A binder for this site has to solve a mixed chemical problem: covering leucines and aromatic rings, mostly on strands, while accommodating the acidic loops beside them. The target is a DUF1971 domain-containing protein from Alphaproteobacteria, and the binder is a nanobody. All structures and binding outcomes here come from calculation rather than experiment.

Target sequence: MLNTFPNNLVRYSETSVFNEDTVPEGLQRNHKTKPGVWAKAVVTRGSIDYILEDTPEDVLRVDAGNFALIEPEVPHHVRVTGEVTFQLEFYRAQNT

Starting nanobody: EVQLVESGGGLVQAGGSLRLSCVASGITLRLRLNAWYRQPPGNERDWVATIGVRYINYADSVKGRFTVSRDNAKNTLYLQMNSLEPEDTATYYCWDHNRDIWGQGTLVTVSS

Modelled complex:
């Protein structure tokens, strides 16, 4: 079951799996998701930093076995400093 | 050893107010999606309120009476409950979406 209440979020898309060499440059610069689109950056090896552009000093380190939750339209970027394996999953409301 | 510990529950007369706290240890609450749920006696757990970085939303039954907030410096999630009604009687739980972890709950009893 998806854990995002009360929006009934469903997974509808995902990226390929990235490593430290294949992470798109665009994820590592200021960007945001479309309206209504949530994402999870799911880490399976190593770690990433999830950084909000509004509060760049407030860094969330995400280790293997964990994820960052990316809210719609929130400007952010990912920072990779070492070996990593992660994937983005995209979610939106089911509109029921 | 990750824990969420709720407190602030108790007995209150209808029309009264309470503030619940949820102190996290072993994780930091900032940049996460956190929520309050409640379980009325003999009933299933119901969603109450959710707070994220920009996201905030409430169940219709509490909208305008309850306010969720978070103090990142104290690593604490709050629920301010005003204009309490007997129907608000429940055990209240905090929840961290990112780790899917629940607290053990704090009982709120609203007498008429």
């Amino acid at each position: 079951m998806l854990n995002t209440f009360p929006n009934n979020l469903v997974r509808y898309s995902e990226t390929s799996v990235f490593n430290e060499d294949t992470v798109p440059e665009g994820l590592q610069r200021n960007h945001k998701t479309k309206p209504g689109v949530w994402a999870k950056a799911v880490v399976t090896r190593g770690s990433i930093d999830y950084i909000l552009e509004d509060t760049p000093e407030d860094v969330l380190r995400v280790d293997a076995g964990n994820f960052a939750l990316i809210e719609p339209e929130v400007p952010h970027h990912v920072r990779v400093t070492g070996e990593v394996t992660f994937q983005l999953e995209f979610y939106r409301a089911q509109n029921t | 050893e990750v824990q969420l510990v709720e407190s602030g529950g108790g007995l209150v007369q209808a029309g009264g107010s309470l503030r619940l706290s949820c102190v996290a240890s072993g994780i930091t609450l900032r940049l996460r999606l956190n929520a309050w749920y409640r379980q009325p006696p003999g009933n299933e757990r119901d969603w109450v309120a959710t707070i994220g970085v920009r996201y905030i939303n409430y169940a219709d039954s509490v909208k305008g009476r309850f306010t969720v907030s978070r103090d990142n410096a104290k690593n604490t999630l709050y629920l301010q409950m005003n204009s309490l009604e007997p129907e608000d009687t429940a055990t209240y739980y905090c929840w961290d979406h990112n780790r899917d972890i629940w607290g053990q709950g704090t009982l709120v009893t609203v007498s008429s």

Numbering runs sequentially along each chain, not by an antibody scheme. Each candidate is made by mutating the incumbent, the best nanobody so far, and is compared with it.

## Candidate 1

Do L31M, Y55V and N98F together compromise predicted binding? Yes, severely.

In the incumbent, Leu31 (CDR1) rests on the target's Leu52, Asp58 and Leu60, Tyr55 (CDR2) on its Pro6 and Trp38, and Asn98 (CDR3) on its Phe67. The candidate has no reliable modelled pose. Losing the tyrosine ring is a plausible cause, but the three mutations cannot be separated.

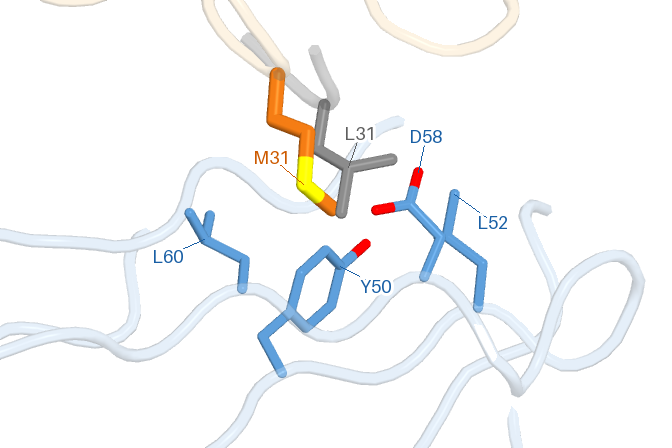
L31M near the target's Tyr50, Leu52, Asp58 and Leu60, with the old side chain gray, the new one orange and target residues blue. These views use one predicted model apiece and draw its polar contacts as dashes; some don't hold up in repeat predictions, and the text doesn't count them.

## Candidate 2

Is L31V predicted to bind more strongly, more weakly or about the same? About the same.

Val31 still reaches the target's Leu52, Asp58 and Leu60, so a shorter hydrophobic side chain appears adequate here. The starting design remains the incumbent.

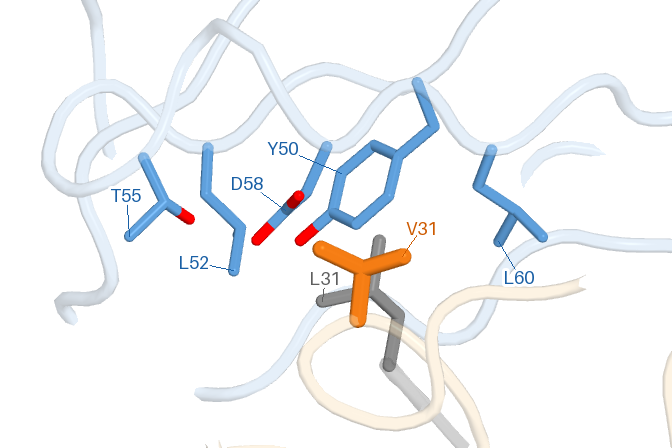
L31V beside the target's Leu52, Asp58 and Leu60.

## Candidate 3

Is the R54V, N98R and R99K variant worth pursuing? No, it is predicted to bind worse.

The incumbent's Arg54 (CDR2) forms a salt bridge with the target's Asp54, while its Asn98 touches the target's Phe67 and its Arg99 (CDR3) hydrogen-bonds to the target's Asn66. No dependable pose emerges for the candidate. Valine cannot make a salt bridge, though any of the mutations could contribute.

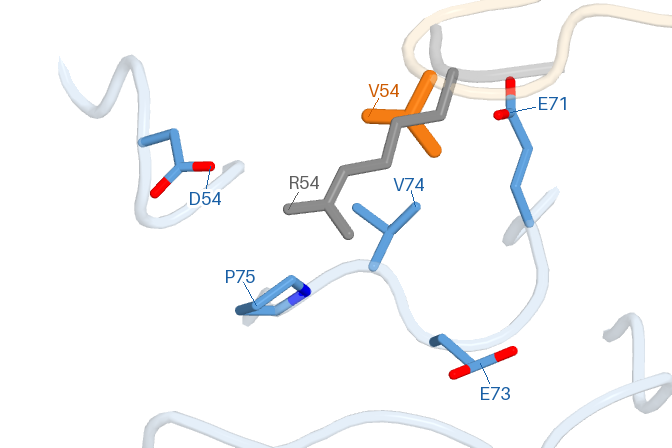
R54V near the target's Asp54, Glu71, Glu73 and Val74.

## Candidate 4

True or false: G52L, Y55W and N98D together change predicted binding very little. True.

In CDR2, the binder's new Leu52 meets the target's Leu69 and Glu71, where glycine only grazed Glu71. Trp55 keeps the target's Pro6 and Trp38 and adds its Phe5 and Glu71, and Asp98 stays on its Phe67. However, the pose shifts and the binder's Leu33 and His97 lose contacts, perhaps cancelling the gains. None of the mutations is kept.

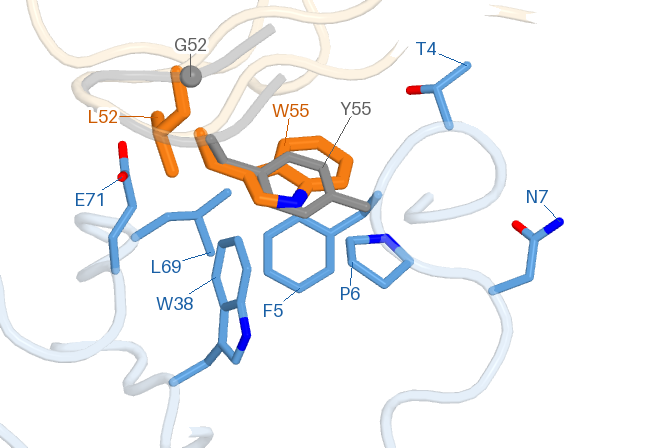
Y55W and G52L among the target's Phe5, Pro6, Trp38, Leu69 and Glu71.

## Candidate 5

Does R54K compromise predicted binding? No, it roughly matches the incumbent, which stays.

Lys54 keeps the backbone hydrogen bond to the target's Glu71 and the contact with its Val74, but loses the salt bridge to its Asp54 and a hydrogen bond to its Glu73 backbone. Those two links seem dispensable, at least while a positive charge remains near these acidic residues.

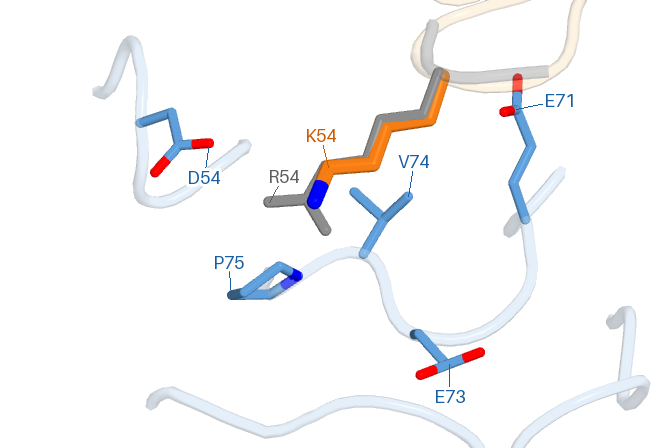
R54K near the target's Asp54, Glu71, Glu73 and Val74.

## Candidate 6

Where does V53Y belong: stronger binder, weaker binder or no change? No change is predicted, and it is not adopted.

This CDR2 residue keeps its contact with the target's Leu52 and its backbone hydrogen bond to the target's Glu71, while its packing moves from Glu71 to Val74. The ring fits without apparent benefit.

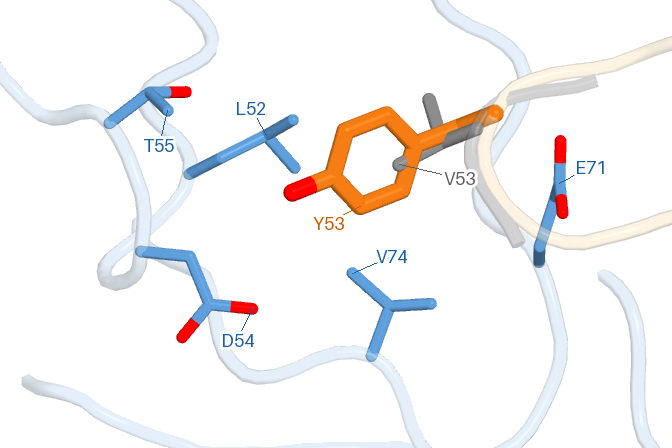
V53Y beside the target's Leu52, Glu71 and Val74.

## Candidate 7

Does L31K merit a follow-up? No, its predicted binding is weaker.

Leucine lies against the target's Leu52, Asp58 and Leu60, whereas the lysine variant finds no convincing pose. Although Asp58 is close, a charge is probably costly to bury between two leucines.

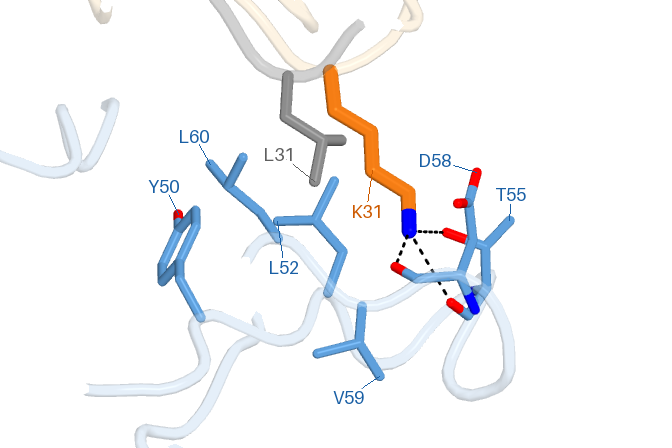
L31K near the target's Leu52, Asp58 and Leu60.

## Candidate 8

True or false: R54I leaves predicted binding nearly unchanged. False; it deteriorates.

Like lysine, Ile54 keeps the links to the target's Glu71 and Val74 and loses those to its Asp54 and Glu73. Since lysine is tolerated, the likely difference is positive charge, or a long, flexible side chain, beside this acidic patch.

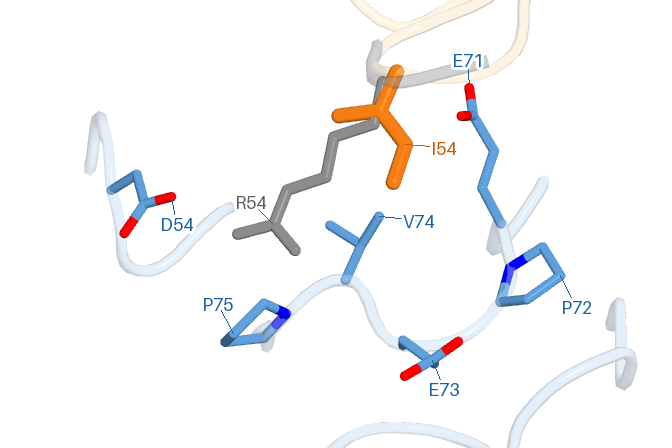
R54I near the target's Asp54, Glu71, Glu73 and Val74.

## Candidate 9

Does H97S weaken predicted binding? No, it comes out about level, and the incumbent stays.

His97 in CDR3 lies on the target's Phe67 and Leu69, while serine merely brushes Phe67. The histidine apparently contributes little, or a new contact between the binder's Leu33 and the target's Pro6 compensates.

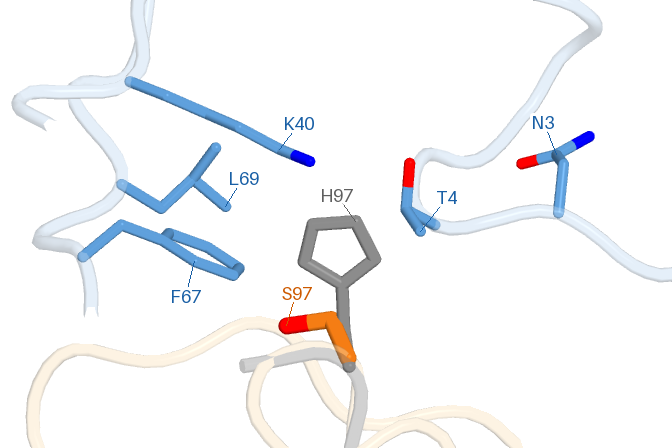
H97S near the target's Lys40, Phe67 and Leu69.

## Candidate 10

Stronger, weaker or unchanged: which describes Y55S? Much weaker, by prediction.

Tyr55 packs against the target's Pro6 and Trp38 and makes a backbone hydrogen bond to its Glu71. With serine, the complex cannot be modelled with confidence. Serine could still make that backbone bond, so the missing ring is the likely cause, which also fits candidate 1.

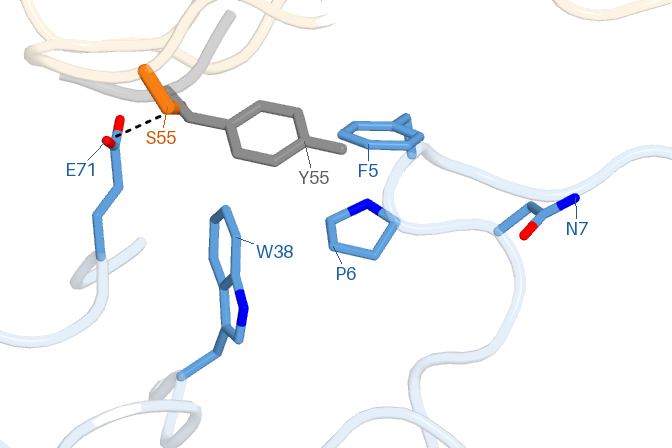
Y55S near the target's Pro6, Trp38 and Glu71.

## Candidate 11

Is the combination of V53H, H97S and N98V worth pursuing? No, it is expected to bind worse.

His53 gains a hydrogen bond to the target's Asp54 but stops packing against its Glu71, and the binder's Arg54 loses its bond to the target's Glu73. Ser97 only skims the target's Phe67, which Val98 still touches. H97S alone is neutral, so suspicion falls on the other mutations or the combination.

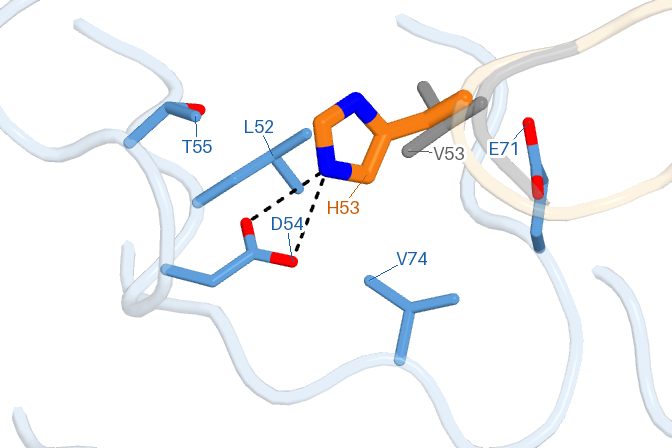
V53H beside the target's Leu52, Asp54 and Glu71.

## Candidate 12

True or false: T50F, Y55W and H97Y together make little difference to predicted binding. False; it improves, and this candidate becomes the incumbent.

Phe50 in CDR2 covers the target's Phe5 and Pro6, where threonine hardly reached Phe5. Trp55 holds the target's Trp38 but gives up its Pro6. Tyr97 keeps the target's Phe67 and Leu69 and adds packing and a hydrogen bond with its Lys40. Larger rings plausibly suit this mostly hydrophobic surface, but no single mutation can take the credit.

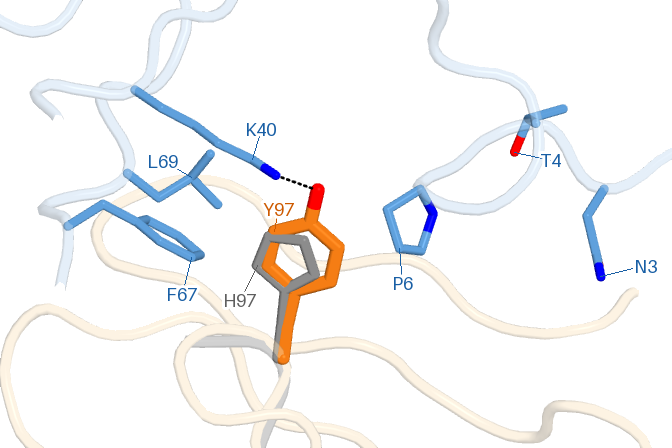
H97Y beside the target's Lys40, Phe67 and Leu69.

## Candidate 13

Does W55F compromise predicted binding? No, it is an improvement and is carried forward.

Phe55 retains the contact with the target's Trp38 and the backbone bond to its Glu71, and it also reaches the target's Phe5. The smaller ring may simply sit better among these aromatic neighbours.

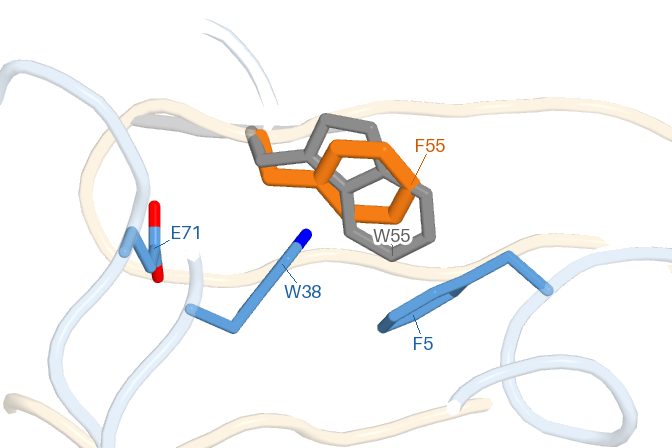
W55F with the target's Phe5, Trp38 and Glu71.

## Candidate 14

Does D100N count as a stronger binder, a weaker binder or no change? No change is predicted, so the incumbent keeps Asp100.

Neither side chain at this CDR3 position makes lasting contact with the target, which probably explains why removing the charge matters so little.

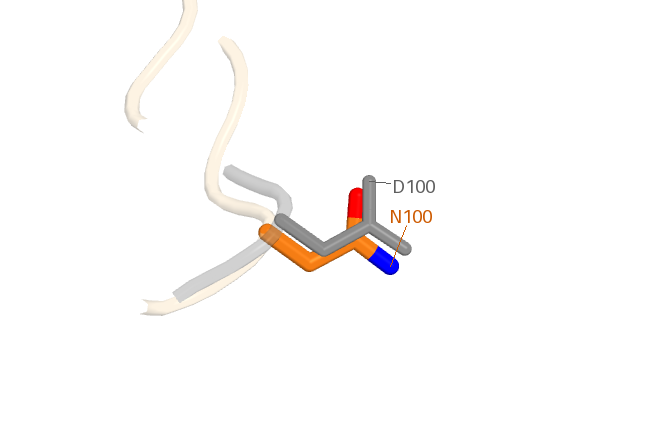
D100N, with no target residue close enough to be drawn.

## Candidate 15

Is R30N worth taking further? No, it is predicted to bind far worse.

Arg30 in CDR1 forms a salt bridge with the target's Asp58 and a hydrogen bond to its Val59 backbone. Asparagine still hydrogen-bonds to Asp58, but the pose shifts and the binder's Leu31 leaves the target's Leu52 and Leu60. Arginine's charge and reach seem to hold this loop in place.

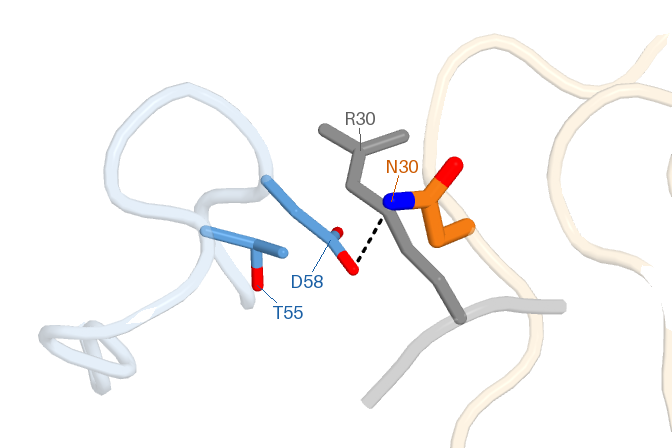
R30N near the target's Thr55 and Asp58, with the old binder laid onto the new pose.

## Candidate 16

True or false: L31F barely alters predicted binding. False; it improves, and this is the new incumbent.

In the preceding design, Leu31 touches the target's Leu52 and Leu60. Phenylalanine keeps both and extends to the target's Tyr50 and Asp58. The broader ring probably covers this hydrophobic patch more completely than leucine or valine.

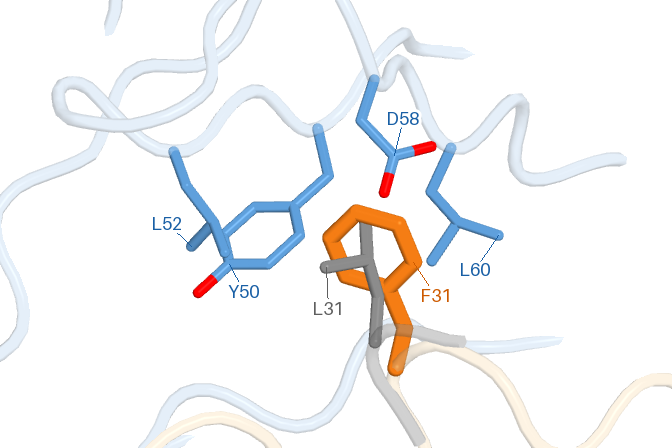
L31F against the target's Tyr50, Leu52, Asp58 and Leu60.

## Candidate 17

Does F50V cost any predicted binding? No, it is about even, and Phe50 stays.

The binder's contact moves from the target's Pro6 to its Phe5, which the binder's Trp95 now touches too. A ring therefore seems optional at position 50.

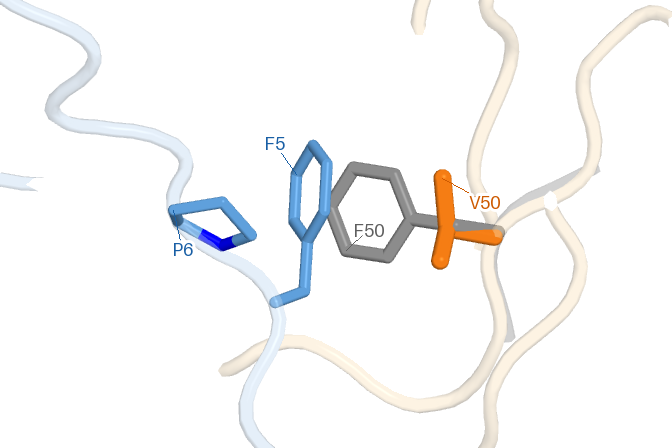
F50V beside the target's Phe5 and Pro6.

## Candidate 18

Which bin takes L29F: stronger, weaker or unchanged? Predicted binding is far weaker.

Leu29 in CDR1 has no persistent contact with the target, yet the phenylalanine variant yields no trustworthy pose. The contacts do not explain this; the larger ring might distort the loop that carries the binder's Arg30 and Phe31.

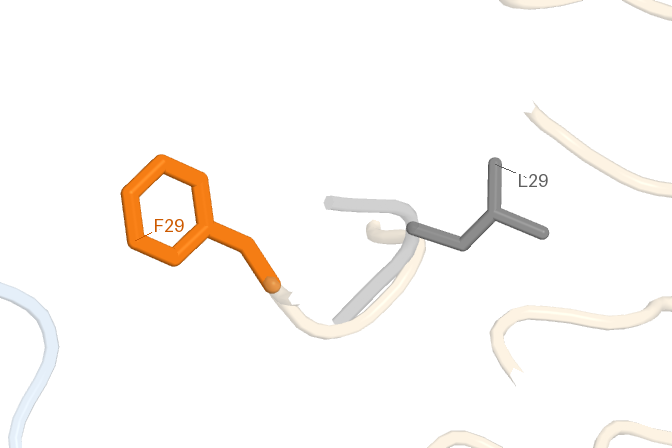
L29F, with the variant laid onto the earlier design's pose and no target residue close enough to be drawn.

## Candidate 19

Is the L33M, F50T and N98Y variant worth pursuing? No, its predicted binding is much worse.

Met33 in CDR1 keeps the target's Trp38 and Leu69 but loses its Pro6. Thr50 also leaves Pro6 and hydrogen-bonds to the target's Thr4 backbone. Tyr98 stays on the target's Phe67 and adds packing and a hydrogen bond with its Leu69. Uncovering Pro6 may matter, as may the binder's Arg30 losing its bond to the target's Val59, but no mutation is isolated.

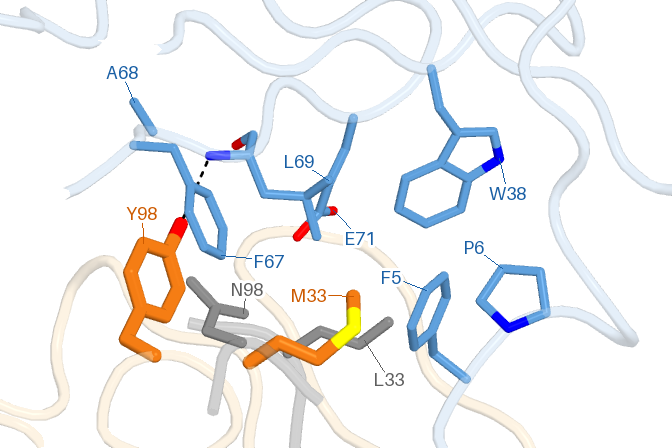
L33M and N98Y near the target's Pro6, Trp38, Phe67 and Leu69.

## What this target wants

The best design overall is candidate 16, which differs from the start by L31F, T50F, Y55F and H97Y. It has a confidently modelled interface and is predicted to bind far better than the starting nanobody.

Final sequence: EVQLVESGGGLVQAGGSLRLSCVASGITLRFRLNAWYRQPPGNERDWVAFIGVRFINYADSVKGRFTVSRDNAKNTLYLQMNSLEPEDTATYYCWDYNRDIWGQGTLVTVSS

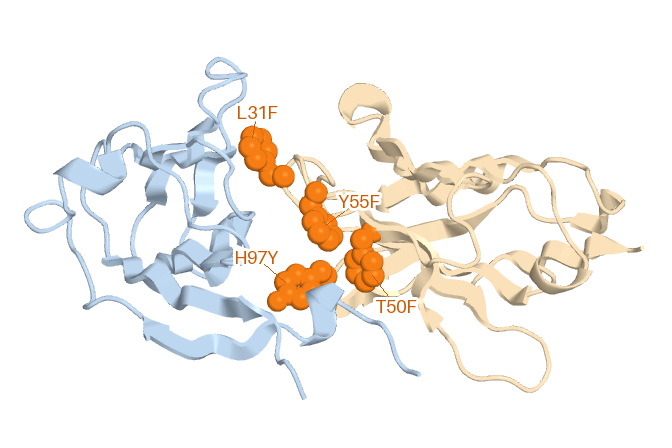
The final complex, with the target pale blue, the binder pale orange and the side chains that differ from the start as orange spheres.

The predictions favor two aromatic anchors on the binder. Position 31 does best with phenylalanine over the target's Tyr50, Leu52 and Leu60. Position 55 needs a ring against the target's Trp38, with phenylalanine preferred to tryptophan.

Beside the acidic loops, they favor positive charge: the binder's Arg30 opposite the target's Asp58, and arginine or lysine at binder position 54 near the target's Asp54. Backbone hydrogen bonds from binder residues 53 to 55 to the target's Glu71 persist in the best design.

The binder's Leu33 and Tyr97 cover the target's Leu69, and Tyr97 also reaches its Lys40, although neither residue's contribution is isolated. Binder position 50 accepts phenylalanine or valine, and position 53 valine or tyrosine.

The predictions argue against lysine at binder position 31, a small side chain at 55, a branched hydrophobic one at 54, asparagine at 30 and phenylalanine at 29, even though Leu29 makes no lasting contact with the target.